# Substitutions in a minibinder against GldH

The target was the gliding motility lipoprotein GldH from a Bacteroidales bacterium.

Target sequence: MRRPLYASILLLALSSCSSDERVAFSEFRDMGSQGWPRMAALDFTLPPDSVNDGSPKALMLSIRHTEATDCDTLWVAVERSAAGSPLSVDTIPVALADHRGAWLGKGVRGLYEVTCTIDTLTSYPEDYSVTLTHAMTGETIPGIINVGLILSRQ

Starting binder sequence: MRRRREPGEPLTEEDLEYLDFFERFFSSPSSNSMETFLRWLEELEDEEEREELLWLLEEWLERKRRQ

Predicted complex (target, then binder):
């Protein structure tokens, strides 16, 4: 029964995926079954500056993970560039769990999502890119399902 | 054990939390969120939980279609 169910669900999901008018950009990068390896640099190029209407936009990071993740805080290196020229590199903490180990992300048993704002932009240059890498001491961070970059109007 | 449902049975608070999660998880214009979720479901060991989540996902999609 799975074949017809998956096809039906996939078709219906495509018809319902863009319901938030404030979101100007949202892309996710999938991890393999082992999680997020140190060498996996996740590259995102923001859309052309046609969304530059002077309004503030939140640049947000989304982490989707399972209970297999073994850290309370995931440190992420955020590299910004324009037309291939580096602009900045910041390392930010993303709290996945509190000090008692309770997951902070919104979710249901086994799958969690944490979203945090990493910048507020009123404008950005042409060919603006963001590259994400984990900045943890481990090689591969288990349980990370995908990582997203979202640009949303305030 | 998977919970059997009767036609017309009202959704529980837990059911509604799943629907809220689906709304947040799939409302983004990301093209692969559903594929990511379905792949995760296939890897679940608990077949009864997988079937319950699929039922809830179909309910959420039906509600979206009615909008």
């Amino acid at each position: 029964m799975r074949r017809p169910l998956y096809a039906s669900i996939l078709l219906l999901a495509l018809s319902s995926c863009s319901s938030d008018e404030r979101v100007a950009f949202s892309e996710f990068r999938d991890m393999g079954s082992q999680g997020w390896p140190r060498m996996a640099a996740l590259d995102f190029t923001l859309p052309p500056d046609s969304v530059n209407d002077g309004s503030p936009k939140a640049l947000m990071l989304s982490i989707r993970h399972t209970e297999a993740t073994d850290c309370d805080t995931l440190w992420v290196a955020v590299e910004r560039s324009a037309a291939g020229s580096p602009l900045s590199v910041d390392t930010i903490p993303v709290a996945l769990a509190d000090h008692r180990g309770a997951w902070l992300g919104k979710g249901v048993r086994g799958l969690y999502e944490v979203t945090c704002t990493i910048d507020t932009l009123t404008s950005y240059p042409e060919d603006y890119s963001v590259t994400l890498t984990h900045a943890m001491t481990g090689e591969t961070i288990p349980g990370i399902i995908n990582v997203g970059l979202i640009l949303s109007r305030q | 054990m998977r919970r059997r449902r009767e036609p017309g049975e009202p959704l529980t608070e837990e059911d509604l939390e799943y629907l809220d999660f689906f709304e947040r998880f799939f409302s983004s214009p990301s093209s692969n969120s559903m594929e990511t979720f379905l792949r995760w479901l296939e890897e679940l060991e608990d077949e009864e939980e997988r079937e319950e989540l699929l039922w809830l996902l179909e309910e959420w999609l039906e509600r979206k279609r009615r909008q």

All structures and outcomes described here were computed rather than measured.

## Round 1: p.Glu23Asp + p.Glu49Leu

Compared with the starting design, p.Glu23Asp + p.Glu49Leu was predicted to leave affinity about the same. The pair shortened an acidic side chain in binder helix 1 and made another in helix 3 hydrophobic. Neither design could be placed reliably on GldH, and the starting design remained the parent sequence.

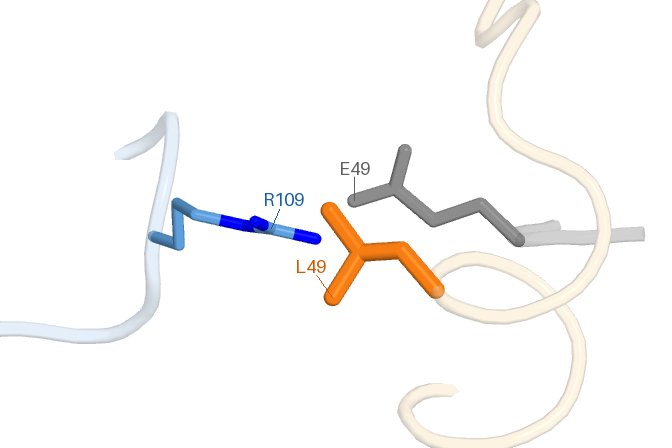
The p.Glu49Leu site, with the old side chain in gray, the new one in orange and target Arg109 in blue. Dashes in these pictures mark polar contacts in a single prediction; the discussion ignores those that don't recur across predictions.

## Round 2: p.Arg50Leu

With p.Arg50Leu, the predicted affinity fell. Binder helix 3 exchanged a positive charge for a hydrophobic side chain, but without a dependable pose there were no contacts to explain the decline. The substitution was dropped.

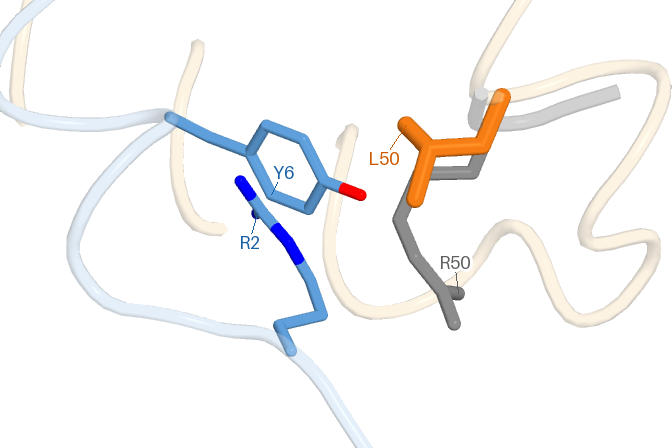
The p.Arg50Leu site with target Arg2 and Tyr6.

## Round 3: p.Leu57Phe

The computed effect of p.Leu57Phe on binding was unfavorable. A bulkier, aromatic side chain in binder helix 3 left the docking unresolved, so the cause was unclear. The parent sequence stood.

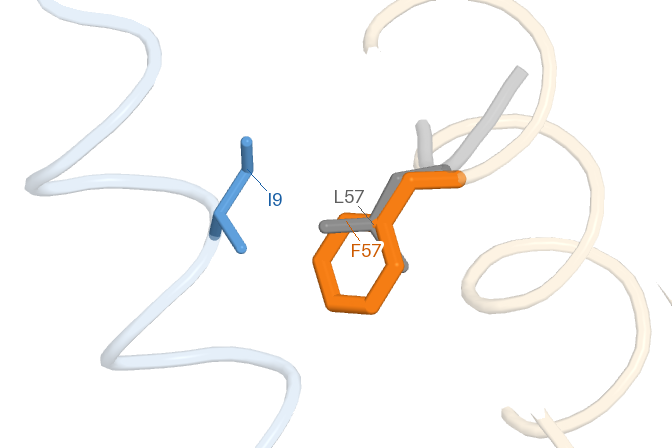
The p.Leu57Phe site with target Ile9.

## Round 4: p.Tyr18Asp + p.Trp40Phe

After p.Tyr18Asp + p.Trp40Phe, the binder was predicted to hold the target far more tightly, and this variant became the parent sequence. A well-defined pose appeared for the first time. Asp18 in binder helix 1 rested against target Val108, while Phe40 in helix 2 lay against target Thr66, Gly110 and Leu111. The smaller ring may have fitted this patch better than tryptophan, although the two substitutions were not tested separately.

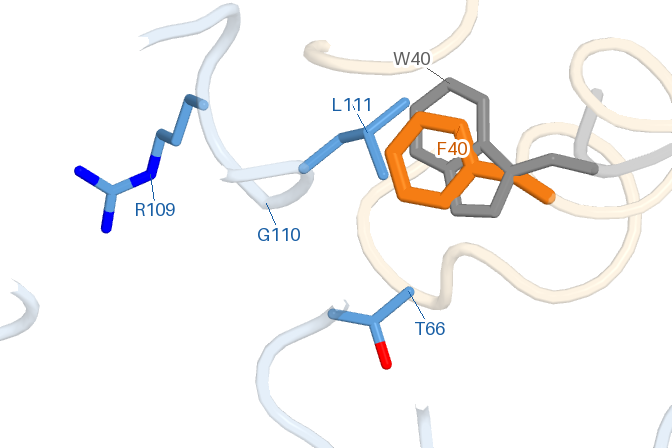
The p.Trp40Phe site with target Thr66, Arg109, Gly110 and Leu111.

## Round 5: p.Pro29Asn + p.Leu57Gln

For the p.Pro29Asn + p.Leu57Gln variant, modelled binding strength shrank sharply, and the pair was discarded. Pro29, in a binder loop, had contacted target Ser26 and shared a backbone hydrogen bond with target Phe28; binder Leu57 had only grazed target Ile9. The variant had no reliable pose. Proline's rigidity may have held the loop in position, but the polar glutamine could also have contributed.

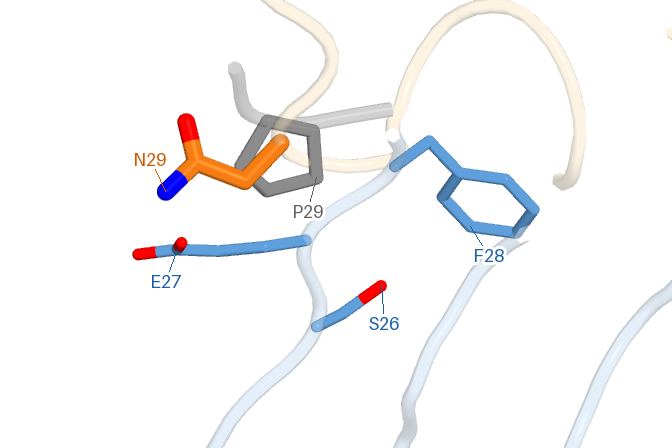
The p.Pro29Asn site with target Ser26, Glu27 and Phe28.

## Round 6: p.Phe22Met + p.Glu23Gln

The p.Phe22Met + p.Glu23Gln variant was expected to be less able to bind and was not kept. In binder helix 1, Phe22 had packed against target Val108, which methionine scarcely reached. Binder Glu23 had brushed target Ser18, whereas glutamine found no lasting partner. Elsewhere, binder Thr36 traded packing with target Ile145 for a hydrogen bond to target Asp30, and binder Leu56 met target Val108. These gains apparently did not offset the lost packing.

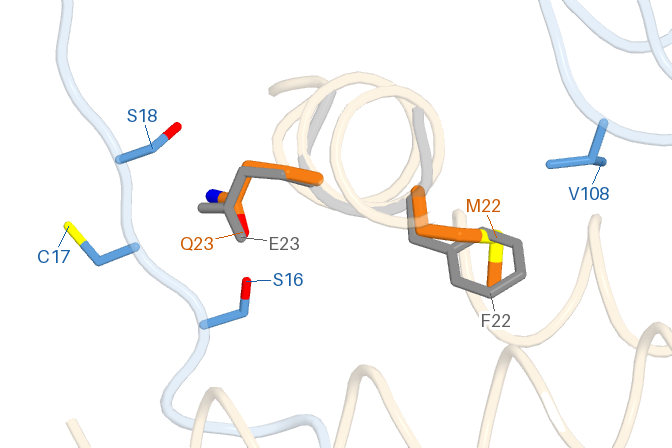
The p.Phe22Met + p.Glu23Gln sites with target Ser16, Cys17, Ser18 and Val108.

## Round 7: p.Phe22Met + p.Glu43Val

Relative to the parent sequence, p.Phe22Met + p.Glu43Val was predicted to reduce affinity greatly and was set aside. Methionine again only skimmed target Val108, and valine in binder helix 2 lost the glutamate's faint contact with target Ser33. The binder shifted: its Phe21 moved from target Leu111 to Lys106, and its Thr36 engaged target Arg64. Binder Arg24 lost its salt bridge to target Glu113, and binder Phe25 left target Ile145. Both Met22 variants suggested a preference for the aromatic ring, though neither isolated it.

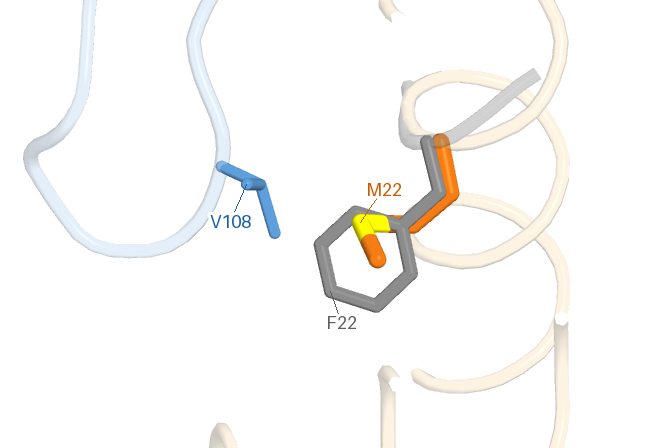
The p.Phe22Met site with target Val108, showing the old binder laid onto the new pose.

## Round 8: p.Leu53Lys

With p.Leu53Lys, computed affinity fell steeply, so leucine was retained. Leu53 in binder helix 3 had sat against target Val108, and the variant could no longer be docked with confidence. A charged amine probably suited this hydrophobic contact poorly, especially near target Arg109.

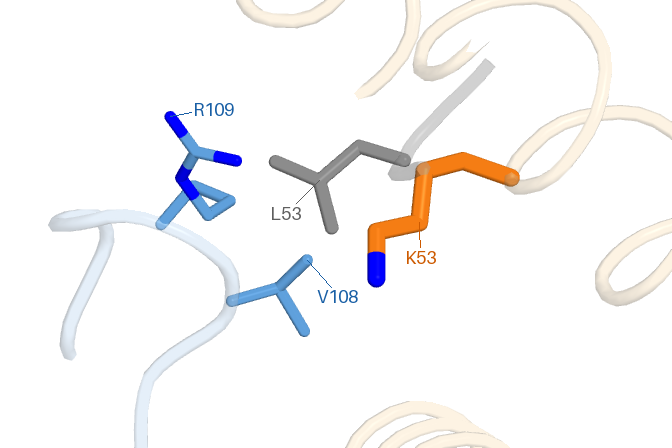
The p.Leu53Lys site with target Val108 and Arg109.

## Round 9: p.Asp18Ser + p.Phe21Met

The predicted effect of p.Asp18Ser + p.Phe21Met was strongly unfavorable, and neither substitution was carried forward. Binder Asp18 had packed against target Val108, whereas serine only grazed it and Arg109. Binder Met21 kept the phenylalanine's partners, target Gly107, Val108 and Leu111. Farther away, binder Ser28 lost its contacts with target Phe28 and Arg64, and binder Pro29 left target Ser26, suggesting that helix 1 helped to seat the loop.

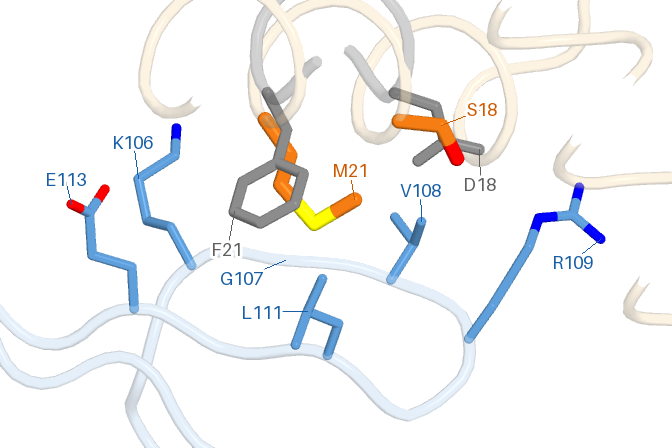
The p.Asp18Ser + p.Phe21Met sites with target Lys106, Gly107, Val108, Arg109, Leu111 and Glu113.

## Round 10: p.Phe37Ile

After p.Phe37Ile, the modelled binder held the target far more loosely, and the parent sequence stayed. Phe37 in binder helix 2 had leaned on target Leu111; with isoleucine, no trustworthy pose emerged. Hydrophobicity alone seemed insufficient, perhaps because the shorter, branched side chain could not fill the ring's space.

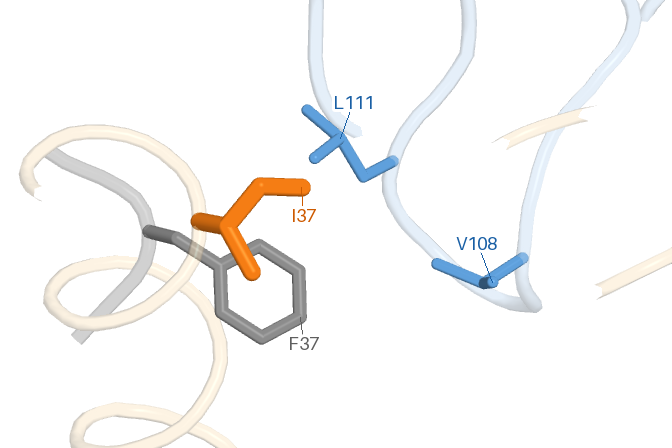
The p.Phe37Ile site with target Val108 and Leu111.

## Round 11: p.Pro29Phe + p.Asn32Asp

For p.Pro29Phe + p.Asn32Asp, predicted binding strength shrank drastically, and the pair was rejected. In the binder loop, Pro29 had engaged target Ser26 and Phe28, and the Asn32 backbone had hydrogen-bonded to target Asp30. The variant's placement was uncertain. Losing proline may again have loosened the loop, or the new carboxylate may have repelled target Asp30.

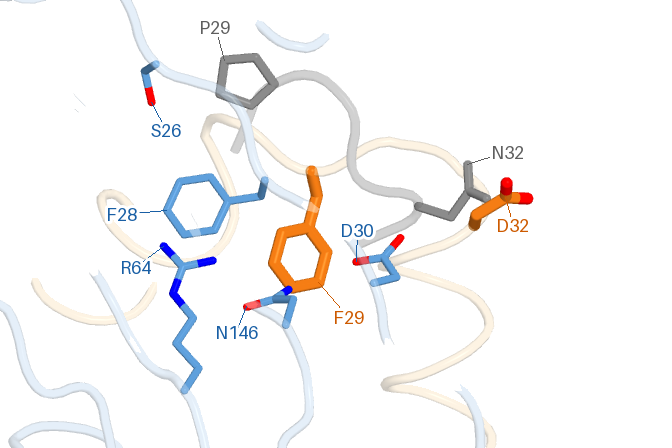
The p.Pro29Phe + p.Asn32Asp variant laid onto the earlier pose, with target Ser26, Phe28, Asp30, Arg64 and Asn146.

## Round 12: p.Phe40Leu + p.Leu61Gln

The p.Phe40Leu + p.Leu61Gln variant was expected to be much less able to bind and was dropped. Binder Leu40 reached target Leu111 but missed Thr66 and Gly110, and Gln61 in helix 3 gave up the leucine's packing against target Ile9. The pose moved, breaking the contacts of binder Pro29 and the hydrogen bond from binder Ser28 to target Arg64. New hydrogen bonds, from binder Asn32 to the target Met31 backbone and binder Ser33 to target Asn146, apparently could not compensate.

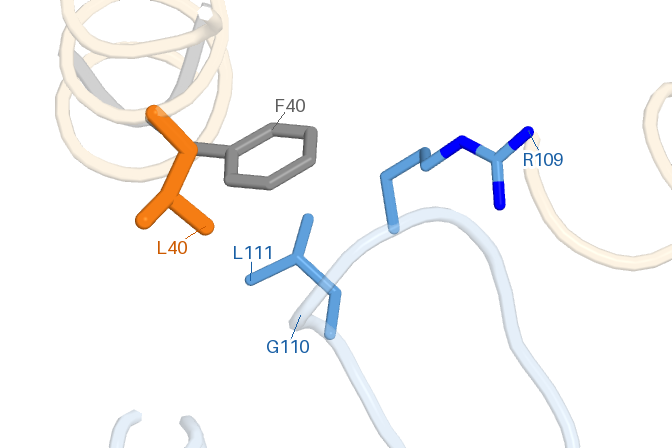
The p.Phe40Leu site with target Arg109, Gly110 and Leu111, showing the old binder laid onto the new pose.

## Round 13: p.Thr36Val

The p.Thr36Val substitution was predicted to enhance affinity and was incorporated into the parent sequence. Thr36 in binder helix 2 had contacted target Ile145. Valine kept that contact and added packing against target Asp30, while binder Arg39 settled against target Ser33. Replacing a hydroxyl with a methyl group preserved the shape and probably gave the target's isoleucine a more compatible, nonpolar neighbor.

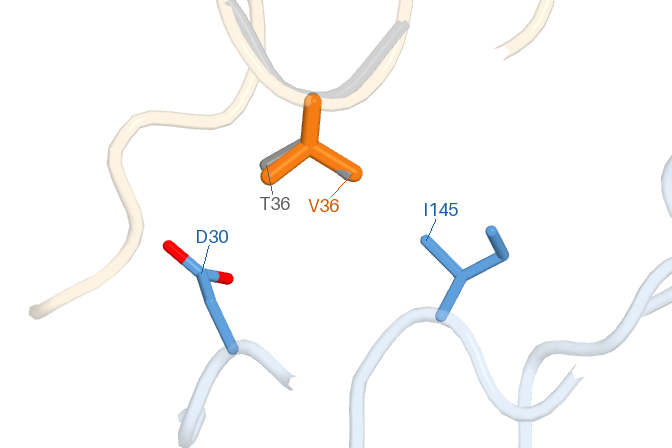
The p.Thr36Val site with target Asp30 and Ile145.

## Round 14: p.Glu49Asp

With p.Glu49Asp, predicted affinity stayed about where it was, and the substitution was not adopted. Glu49 in binder helix 3 had lain against target Arg109; aspartate did so too and added a salt bridge. Binder Glu42 also met target Tyr6. The extra contacts brought no clear benefit, possibly because pairing charges costs them favorable interactions with water.

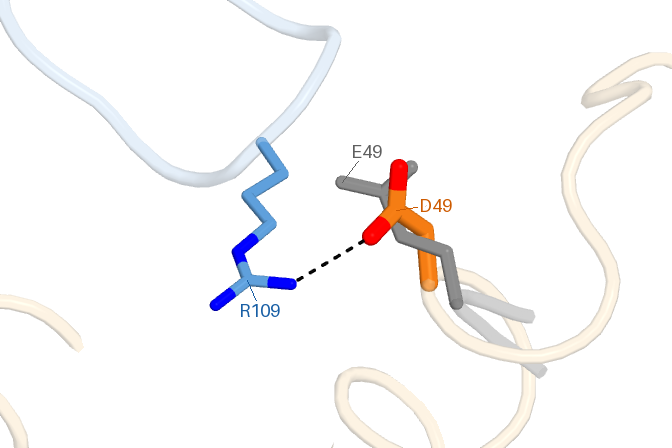
The p.Glu49Asp site with target Arg109.

## Round 15: p.Ser28Gly

The computed effect of p.Ser28Gly was highly unfavorable, so serine stayed. In the binder loop, Ser28 had packed against target Phe28 and hydrogen-bonded to target Arg64; glycine made no stable contact. The binder repositioned, with its Phe21 moving from target Leu111 to Lys106 and its Arg24 releasing target Arg64 and Glu113. New salt bridges from binder Glu14 and Asp18 to target Arg109 did not make up the difference. Both the missing side chain and glycine's flexibility may have unseated the loop.

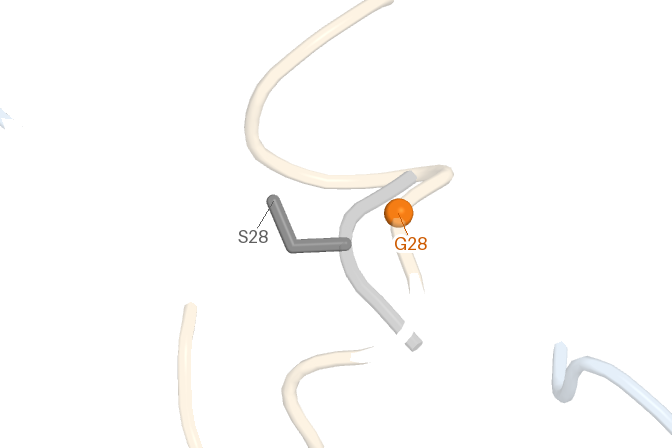
The p.Ser28Gly site, with the old binder laid onto the new pose and no target residue close enough to draw.

## Round 16: p.Phe40Tyr

After p.Phe40Tyr, the binder was predicted to hold the target more loosely, and phenylalanine was kept. Tyrosine preserved the packing against target Thr66, Gly110 and Leu111 and added hydrogen bonds to the backbone of target Arg109 and Gly110. The contacts did not explain the decline, though burying the hydroxyl may have cost more than those bonds returned.

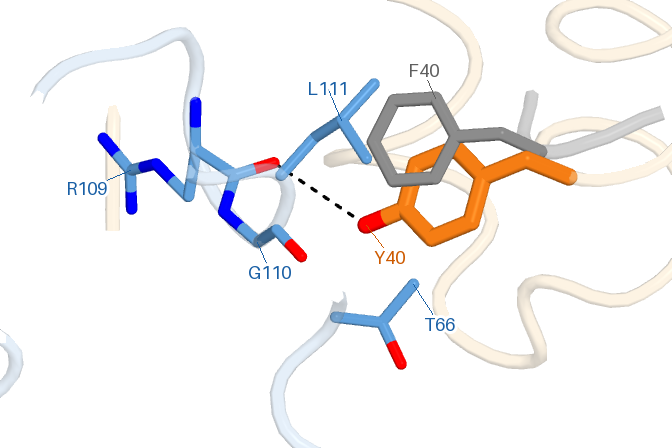
The p.Phe40Tyr site with target Thr66, Arg109, Gly110 and Leu111.

## Final design: p.Tyr18Asp + p.Thr36Val + p.Trp40Phe

The best design came from round 13. It had a confidently modelled interface and was predicted to bind far better than the starting design.

Final binder sequence: MRRRREPGEPLTEEDLEDLDFFERFFSSPSSNSMEVFLRFLEELEDEEEREELLWLLEEWLERKRRQ

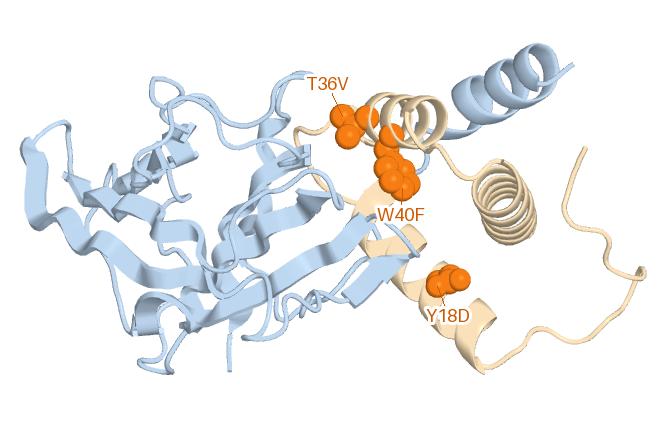
The final complex, with the target in pale blue, the binder in pale orange and the side chains that differ from the start as orange spheres.

## What the predictions favored

The predictions favored hydrophobic coverage of target Val108, Leu111 and Ile145, supplied by binder Phe21, Phe22, Phe25, Val36, Phe37, Phe40 and Leu53. Single substitutions supported valine over threonine at binder position 36, phenylalanine over isoleucine at 37 and over tyrosine at 40, and leucine over lysine at 53. Support for binder Asp18, Phe21 and Phe22, and for Leu61 against the target's helical Ile9, came only from paired substitutions.

They also favored a binder loop anchored along the target strand from Ser26 to Asp30. Binder Ser28 supplied a small hydrogen-bonding side chain, and Pro29 probably added rigidity.

The changes to avoid were those that put charge into the hydrophobic patch, replaced its aromatic rings or loosened the loop. Extra hydrogen bonds and salt bridges did not by themselves improve predicted binding.